Side-chain changes in a nanobody against a Microbacterium DUF4440 protein

The target is a DUF4440 domain-containing protein from Microbacterium: MIDTITDVADRIRDAEIALLTSSVRQDARRLRELLHPDFTEIGRSGRMWTRADLLVDLVEEPTRATPDTDEWTFQPLGADAVLVTFRVIAGSRISRHSSIWDTTGDEPTLRFHQGTDLSDGTRP

The binder is a nanobody, numbered sequentially along its chain, and starts as: QVQLQESGGGLVQPGGSLRLSCAASGFTFSIHDMSWVRQAPGEGREWVSTISSKNGSTYYADSVKGRFTIARDNVKNTLYLLMDSLKSDDTAVYYCARYSALYGLIGYWGQGTQVTVSS

Structure prediction before any mutation:
Amino acid sequence: MIDTITDVADRIRDAEIALLTSSVRQDARRLRELLHPDFTEIGRSGRMWTRADLLVDLVEEPTRATPDTDEWTFQPLGADAVLVTFRVIAGSRISRHSSIWDTTGDEPTLRFHQGTDLSDGTRP
Amino acid sequence: QVQLQESGGGLVQPGGSLRLSCAASGFTFSIHDMSWVRQAPGEGREWVSTISSKNGSTYYADSVKGRFTIARDNVKNTLYLLMDSLKSDDTAVYYCARYSALYGLIGYWGQGTQVTVSS
């Protein structure tokens, strides 16, 4: 297995964008492939969400356009994990996101996520 | 399973007031942030207001600040939008919306209720 950090980063970015995409969010098989079994997210309210919670919540989500992303960073945390940060631009809301991806298997899986609003939902 | 049903729209004169309601079912209402969005004819959807589930903090688009008030009743599983000092530019279909888990995207909304402001 010969992966450069650039190859891993590209795969992680593609996977993160897939998780923002309705066809993937509505597909339980794809979610199980991309989300680590022990995945957790801190939601906007401070609530903790698990992979099982997401699989229940997302199955009937209406289809929407994939939001734009930018300002990606990738920081290896030893051999087994990558810390990722990026922005999501969804209509008038801009948020910054932190994710930890597990890289111990053949494919990276999302282990942790938390987002923070930048603009507080306000538009000029 | 997630169901959001908006009501309370109608025809009103400029300067008038309306209260919109959104009955929520199929999920634990009290732990989810809730929003109102609107869509005017020929326009994209515009975010109007959000109320946080954790601390009750409220957030408003600049176009409605000072005129609209978002509120929630966690006992009745109902979201409200109190609209005062209505203007013709507020004419739109108003949707109650809930964020999905994972990345905090707005992922669920109802059928909408029409608000028309005209003399």
């Amino acid at each position: 297995m010969i992966d450069t950090i650039t190859d891993v980063a590209d795969r992680i970015r593609d996977a993160e964008i897939a998780l923002l995409t309705s066809s993937v969010r509505q597909d339980a098989r794809r979610l199980r492939e991309l989300l680590h079994p022990d995945f957790t997210e801190i939601g906007r309210s401070g609530r903790m969400w698990t992979r099982a919670d997401l699989l229940v919540d997302l199955v009937e989500e209406p289809t929407r356009a994939t939001p734009d992303t930018d300002e990606w960073t990738f920081q290896p945390l030893g051999a087994d994990a990558v810390l990722v940060t990026f922005r999501v631009i969804a209509g008038s809301r801009i948020s910054r996101h932190s994710s930890i991806w597990d890289t111990t298997g053949d494919e990276p899986t999302l282990r942790f996520h938390q987002g923070t609003d930048l603009s507080d939902g306000t538009r000029p | 399973q997630v169901q959001l049903q908006e009501s309370g729209g109608g025809l009103v004169q400029p300067g008038g007031s309306l209260r919109l309601s959104c009955a929520a079912s199929g999920f634990t209402f009290s732990i989810h942030d809730m929003s109102w969005v609107r869509q005017a004819p020929g326009e994209g959807r515009e975010w109007v207001s959000t109320i946080s589930s954790k601390n009750g903090s409220t957030y408003y688009a600049d176009s409605v600040k000072g005129r609209f008030t978002i509120a929630r009743d966690n006992v009745k599983n109902t979201l409200y939008l109190l609209m005062d000092s209505l203007k013709s530019d507020d004419t739109a279909v108003y949707y109650c919306a809930r964020y999905s888990a994972l990345y905090g995207l707005i992922g669920y909304w109802g059928q909408g209720t029409q608000v028309t402001v005209s003399s």

All structures and binding effects described here are computed, and none has been checked by experiment.

The first trial makes the change S57R in the binder's CDR2, where the serine has no lasting contact with the target. Predicted affinity is higher, and the variant becomes the parent sequence, the one to which further changes are made and compared. The arginine finds no lasting partner either, while binder Y103 loses contact with target H97 and binder G104 loses a backbone hydrogen bond to target R44. The contacts do not explain the gain.

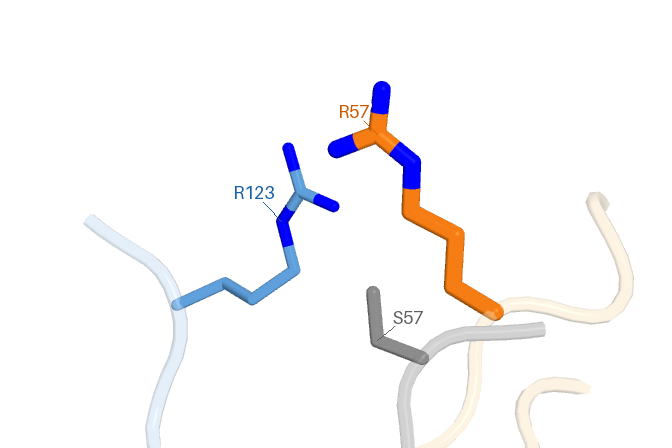
S57R and target R123, with the old side chain in gray, the new one in orange and the target in blue. In every panel, a dashed line is a polar contact in that particular model; some don't hold up in repeat predictions, and the text doesn't count them.

In CDR1, H32F replaces a histidine that rests against target W49. Predicted binding is essentially unchanged, and the histidine stays. The phenylalanine keeps that contact and also reaches target D57, but binder A101 no longer lies against D57, and binder V2 loses its backbone hydrogen bond to target E60. Either ring seems adequate beside the tryptophan.

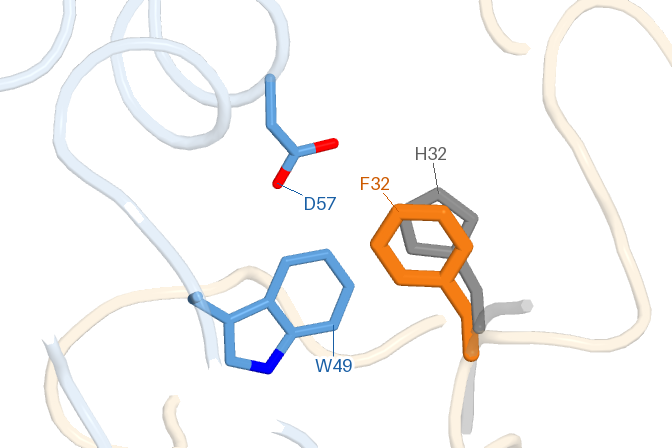
H32F beside target W49 and D57.

G107R adds a long, positive side chain to CDR3, at a glycine that only grazes target E61, P62 and R64. The variant scores below the parent sequence and is dropped. The binder shifts on the target, and the arginine forms salt bridges with target D117 and D120 and a hydrogen bond with T122, while lying against the like-charged R93. Binder L102 loses contact with target L19, among other rearrangements. The new salt bridges apparently do not repay the cost of accommodating a side chain here.

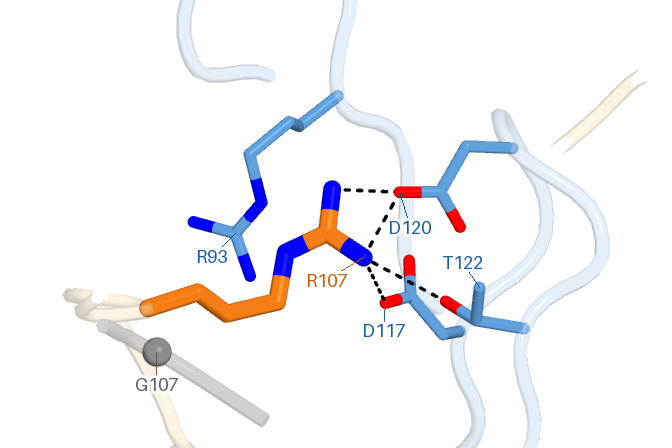
G107R with target R93, D117, D120 and T122, the old binder superimposed on the new pose.

The change K54V shortens a CDR2 lysine that makes only glancing contact with target S45, G46 and R47. Predicted binding is stronger, so the valine is carried forward. It sits against target S45 and R47, and binder D33 gains a hydrogen bond to S45. A compact, branched side chain probably fits this surface more closely, and removing a positive charge near the target arginine may also help.

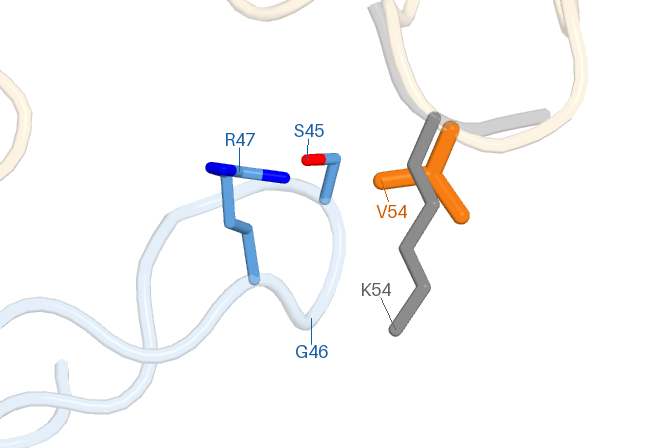
K54V alongside target S45, G46 and R47.

S100A removes the hydroxyl with which this CDR3 serine hydrogen-bonds to target E61. The variant is predicted to bind worse, and the serine is retained. The alanine merely brushes target R25, D57, L58 and E61, while binder A101 and L105 lose nonpolar contact with target D57 and P67, respectively. The missing hydrogen bond is the likely cause, and it may also have steadied the surrounding loop.

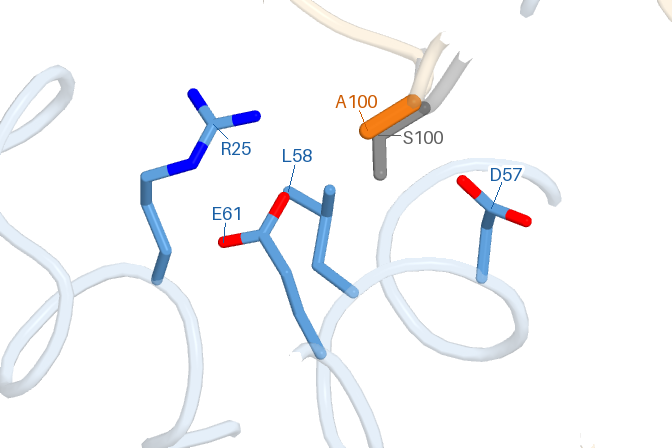
S100A among target R25, D57, L58 and E61.

With G107K, a lysine takes the place of the CDR3 glycine, which lightly touches target E61 and P62 in the current parent sequence. Predicted affinity is much lower, and the change is discarded. The lysine lies along target E61 and hydrogen-bonds to the backbone of D57, but binder I31, H32 and V54 lose contacts with target R47, W49 and S45, respectively. As with arginine, making room for the side chain seems to disturb other parts of the interface.

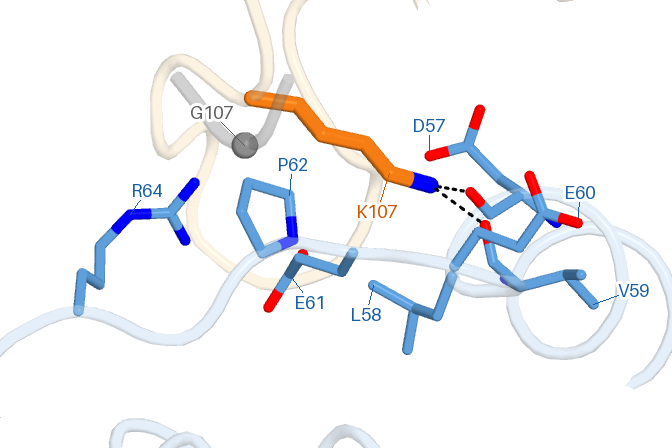
G107K with target residues D57 through P62 and R64.

The next trial, L102W, enlarges a CDR3 leucine that nestles among target L19, F39, L54 and L58 while its backbone hydrogen-bonds to target R25 and E41. The variant scores far below the parent sequence, which keeps its leucine. The tryptophan reaches target L35 and L110 and forms a hydrogen bond with E41, but the F39 contact and the leucine's backbone bonds disappear. Neighboring binder A101 also loses its backbone bond to target R25. The large ring probably fits this hydrophobic pocket only by displacing the loop from its polar partners.

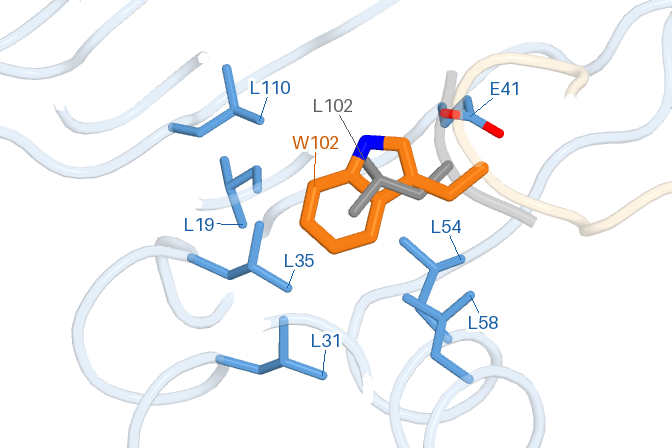
L102W amid target L19, L31, L35, E41, L54, L58 and L110.

Y103L changes the adjacent CDR3 residue. This tyrosine contacts target E16, L19, L20, F86, H97 and H113, with a side-chain hydrogen bond to E16 and a backbone one to E41. Predicted binding is much weaker, and the change is set aside. Leucine preserves the backbone bond and the contacts with target L19, L20 and H113, but no longer reaches E16, F86 or H97. Hydrophobicity alone appears insufficient at a site that suits the length, ring and hydroxyl of tyrosine.

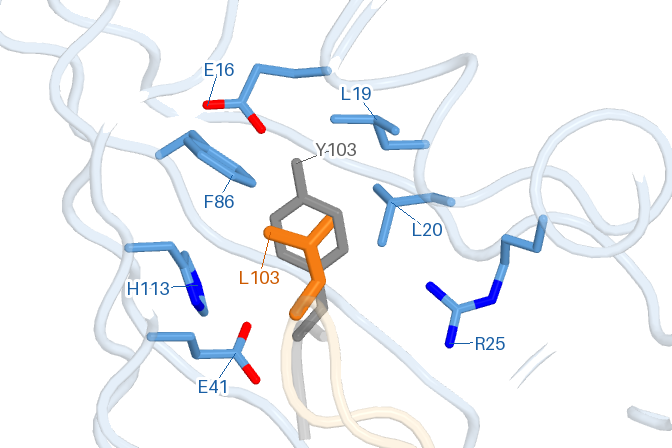
Y103L with target E16, L19, L20, R25, E41, F86 and H113.

At the end of CDR3, Y108K replaces a tyrosine that lies across target E60, E61 and P62 and hydrogen-bonds to the backbone of D57 and E61. This variant is predicted to bind far worse and is not kept. The lysine makes only slight contact with target P62 and forms no salt bridge, despite the acidic residues nearby. That stretch of the target seems to favor a broad ring and bonds to its backbone over a simple opposite charge.

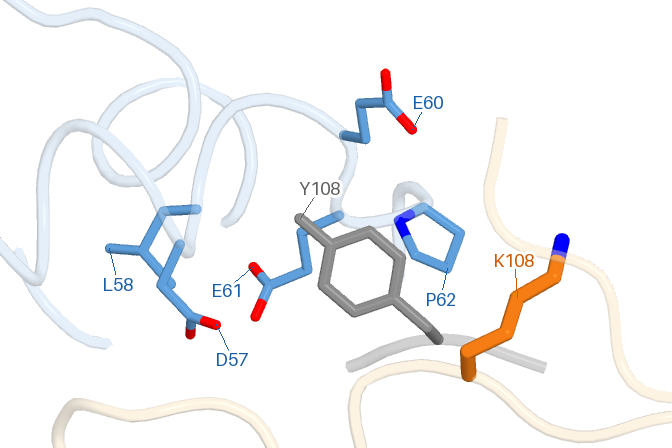
Y108K near target D57, L58, E60, E61 and P62.

A101V adds bulk to a CDR3 alanine that touches target W49, L54 and D57 and makes backbone hydrogen bonds to R25 and D57. The variant scores about level with the parent sequence, so alanine remains. Valine adds a contact with target L58 but gives up the backbone bond to D57, and binder Y108 loses its bond to the backbone of target E61. The gains and losses may roughly cancel.

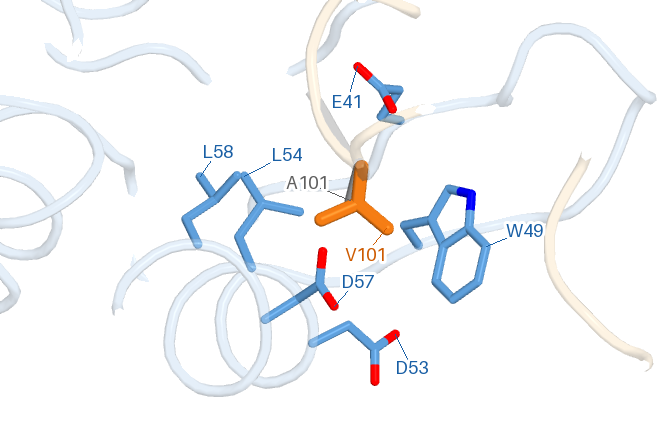
A101V among target E41, W49, D53, L54, D57 and L58.

R57H returns to the binder's CDR2 arginine, which still has no persistent partner on the target. Predicted affinity is about the same, and the arginine stays. Histidine likewise makes no lasting contact, although binder framework residue W47 gains a backbone hydrogen bond to target S92. Since a mostly neutral histidine does as well, the earlier advantage over serine is unlikely to depend on a full positive charge.

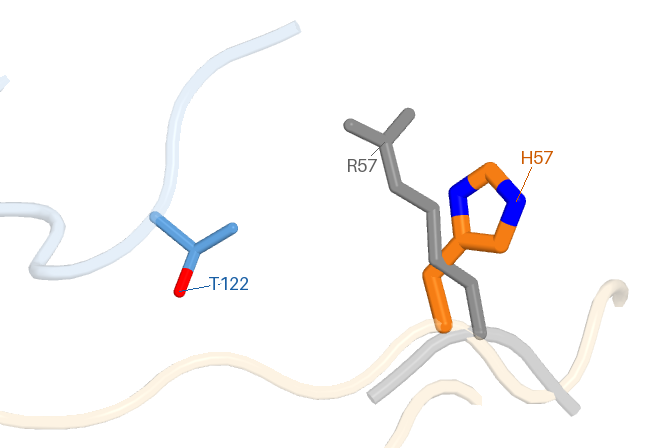
R57H shown with target T122.

Also in CDR2, S53L replaces a serine that just skims target S45. Predicted binding is weaker, and the parent sequence stands. The leucine makes no more of S45 than the serine does, while binder I31 no longer rests against target R47 and binder D33 loses its hydrogen bond to S45. The extra bulk may unsettle CDR1 without offering anything in return.

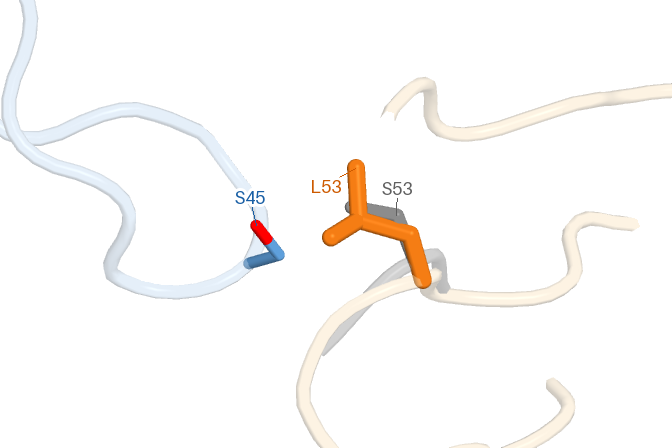
S53L next to target S45.

G107I puts a branched, uncharged side chain on the CDR3 glycine that grazes target E61 and P62. The result scores far below the parent sequence, and glycine is retained. Isoleucine lies against target R93. Binder L105 trades target R64 for L20 and R25, and binder H32 gains a hydrogen bond to target D57, but binder V54 and A101 lose contact with target S45 and L54, respectively. Charged and nonpolar replacements both lower predicted affinity, which suggests that the loop needs the small size or backbone freedom of glycine.

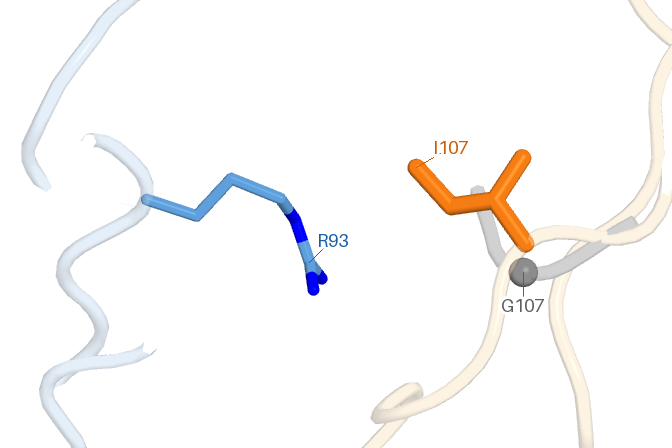
G107I and target R93, with the old binder overlaid on the new pose.

The change S52D introduces a negative charge into CDR2, at a serine in marginal contact with target S45. The variant is predicted to bind better and becomes the parent sequence. The aspartate settles against target S45 and forms a salt bridge with R44, and binder D33 gains a salt bridge to the same arginine. Pairing this positive loop residue with carboxylates is the likely source of the gain.

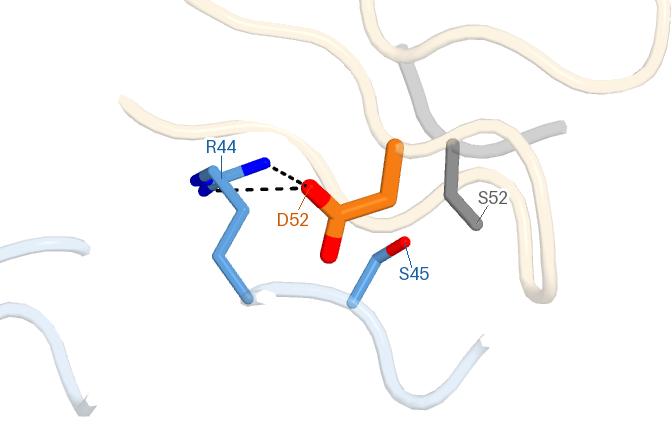
S52D beside target R44 and S45.

V54T swaps a methyl group for a hydroxyl on the CDR2 valine that contacts target S45 and R47. Predicted binding hardly moves, and valine is kept. Threonine preserves both contacts and adds a hydrogen bond to the backbone of S45, while binder Y59 comes against target R123. What seems to count here is the small, branched, uncharged form that the two residues share.

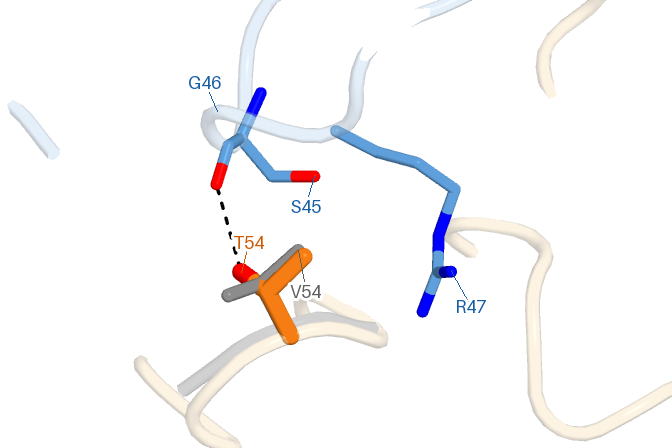
V54T with target S45, G46 and R47.

In CDR3, Y99L replaces a tyrosine that leans against target R44. Predicted affinity is lower, so the tyrosine remains. Leucine makes only faint contact with target R44 and R93. Binder D33 and Y59 now press against R44, but binder I31 loses its backbone bond to target R47 and its contact with W49, among other shifts. A flat aromatic ring is probably a better partner for the arginine than a shorter aliphatic side chain.

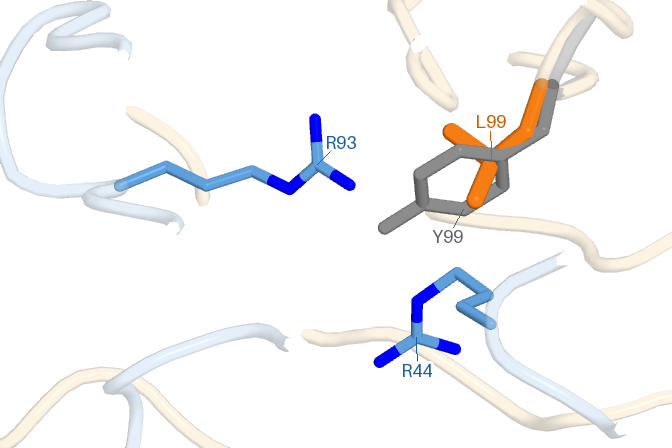
Y99L near target R44 and R93.

The best design overall carries S52D, K54V and S57R, and is predicted to bind far better than the starting nanobody: QVQLQESGGGLVQPGGSLRLSCAASGFTFSIHDMSWVRQAPGEGREWVSTIDSVNGRTYYADSVKGRFTIARDNVKNTLYLLMDSLKSDDTAVYYCARYSALYGLIGYWGQGTQVTVSS

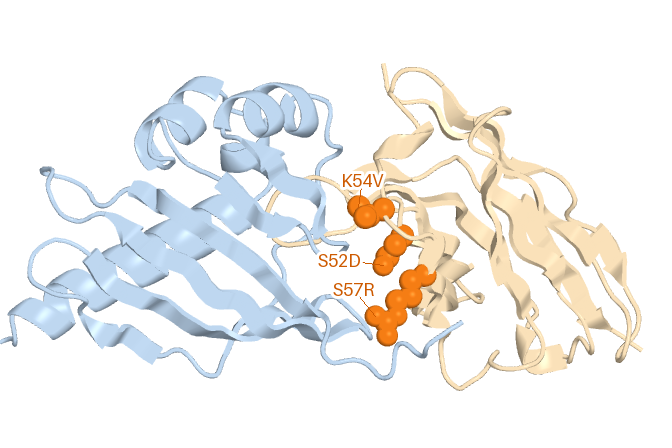
The final complex, with the target in pale blue, the binder in pale orange and the side chains that differ from the start as orange spheres.

The predictions favor a binder whose CDR3 carries the interface. Binder L102 fills the hydrophobic pocket of target L19, F39, L54 and L58 while preserving backbone bonds to R25 and E41. Tyrosine is preferred at binder position 103 to reach target E16, F86 and H97, at 108 to cover target E60 through P62, and at 99 to meet target R44. The loop also does best with a hydroxyl at 100 for target E61 and a glycine at 107, while 101 accepts alanine or valine.

Around this core, the predictions favor an acidic residue at binder position 52 to pair with target R44, and a compact valine or threonine at 54 against target S45 and R47. Binder position 32 takes histidine or phenylalanine, and 57 does better with arginine or histidine than with serine, for no evident structural reason. The changes to avoid are added bulk at binder positions 53, 102 and 107, loss of the hydroxyl at 100, and nonaromatic replacements for the CDR3 tyrosines. In these models, even an attractive new contact is a poor trade when it disturbs the fit of the surrounding loops.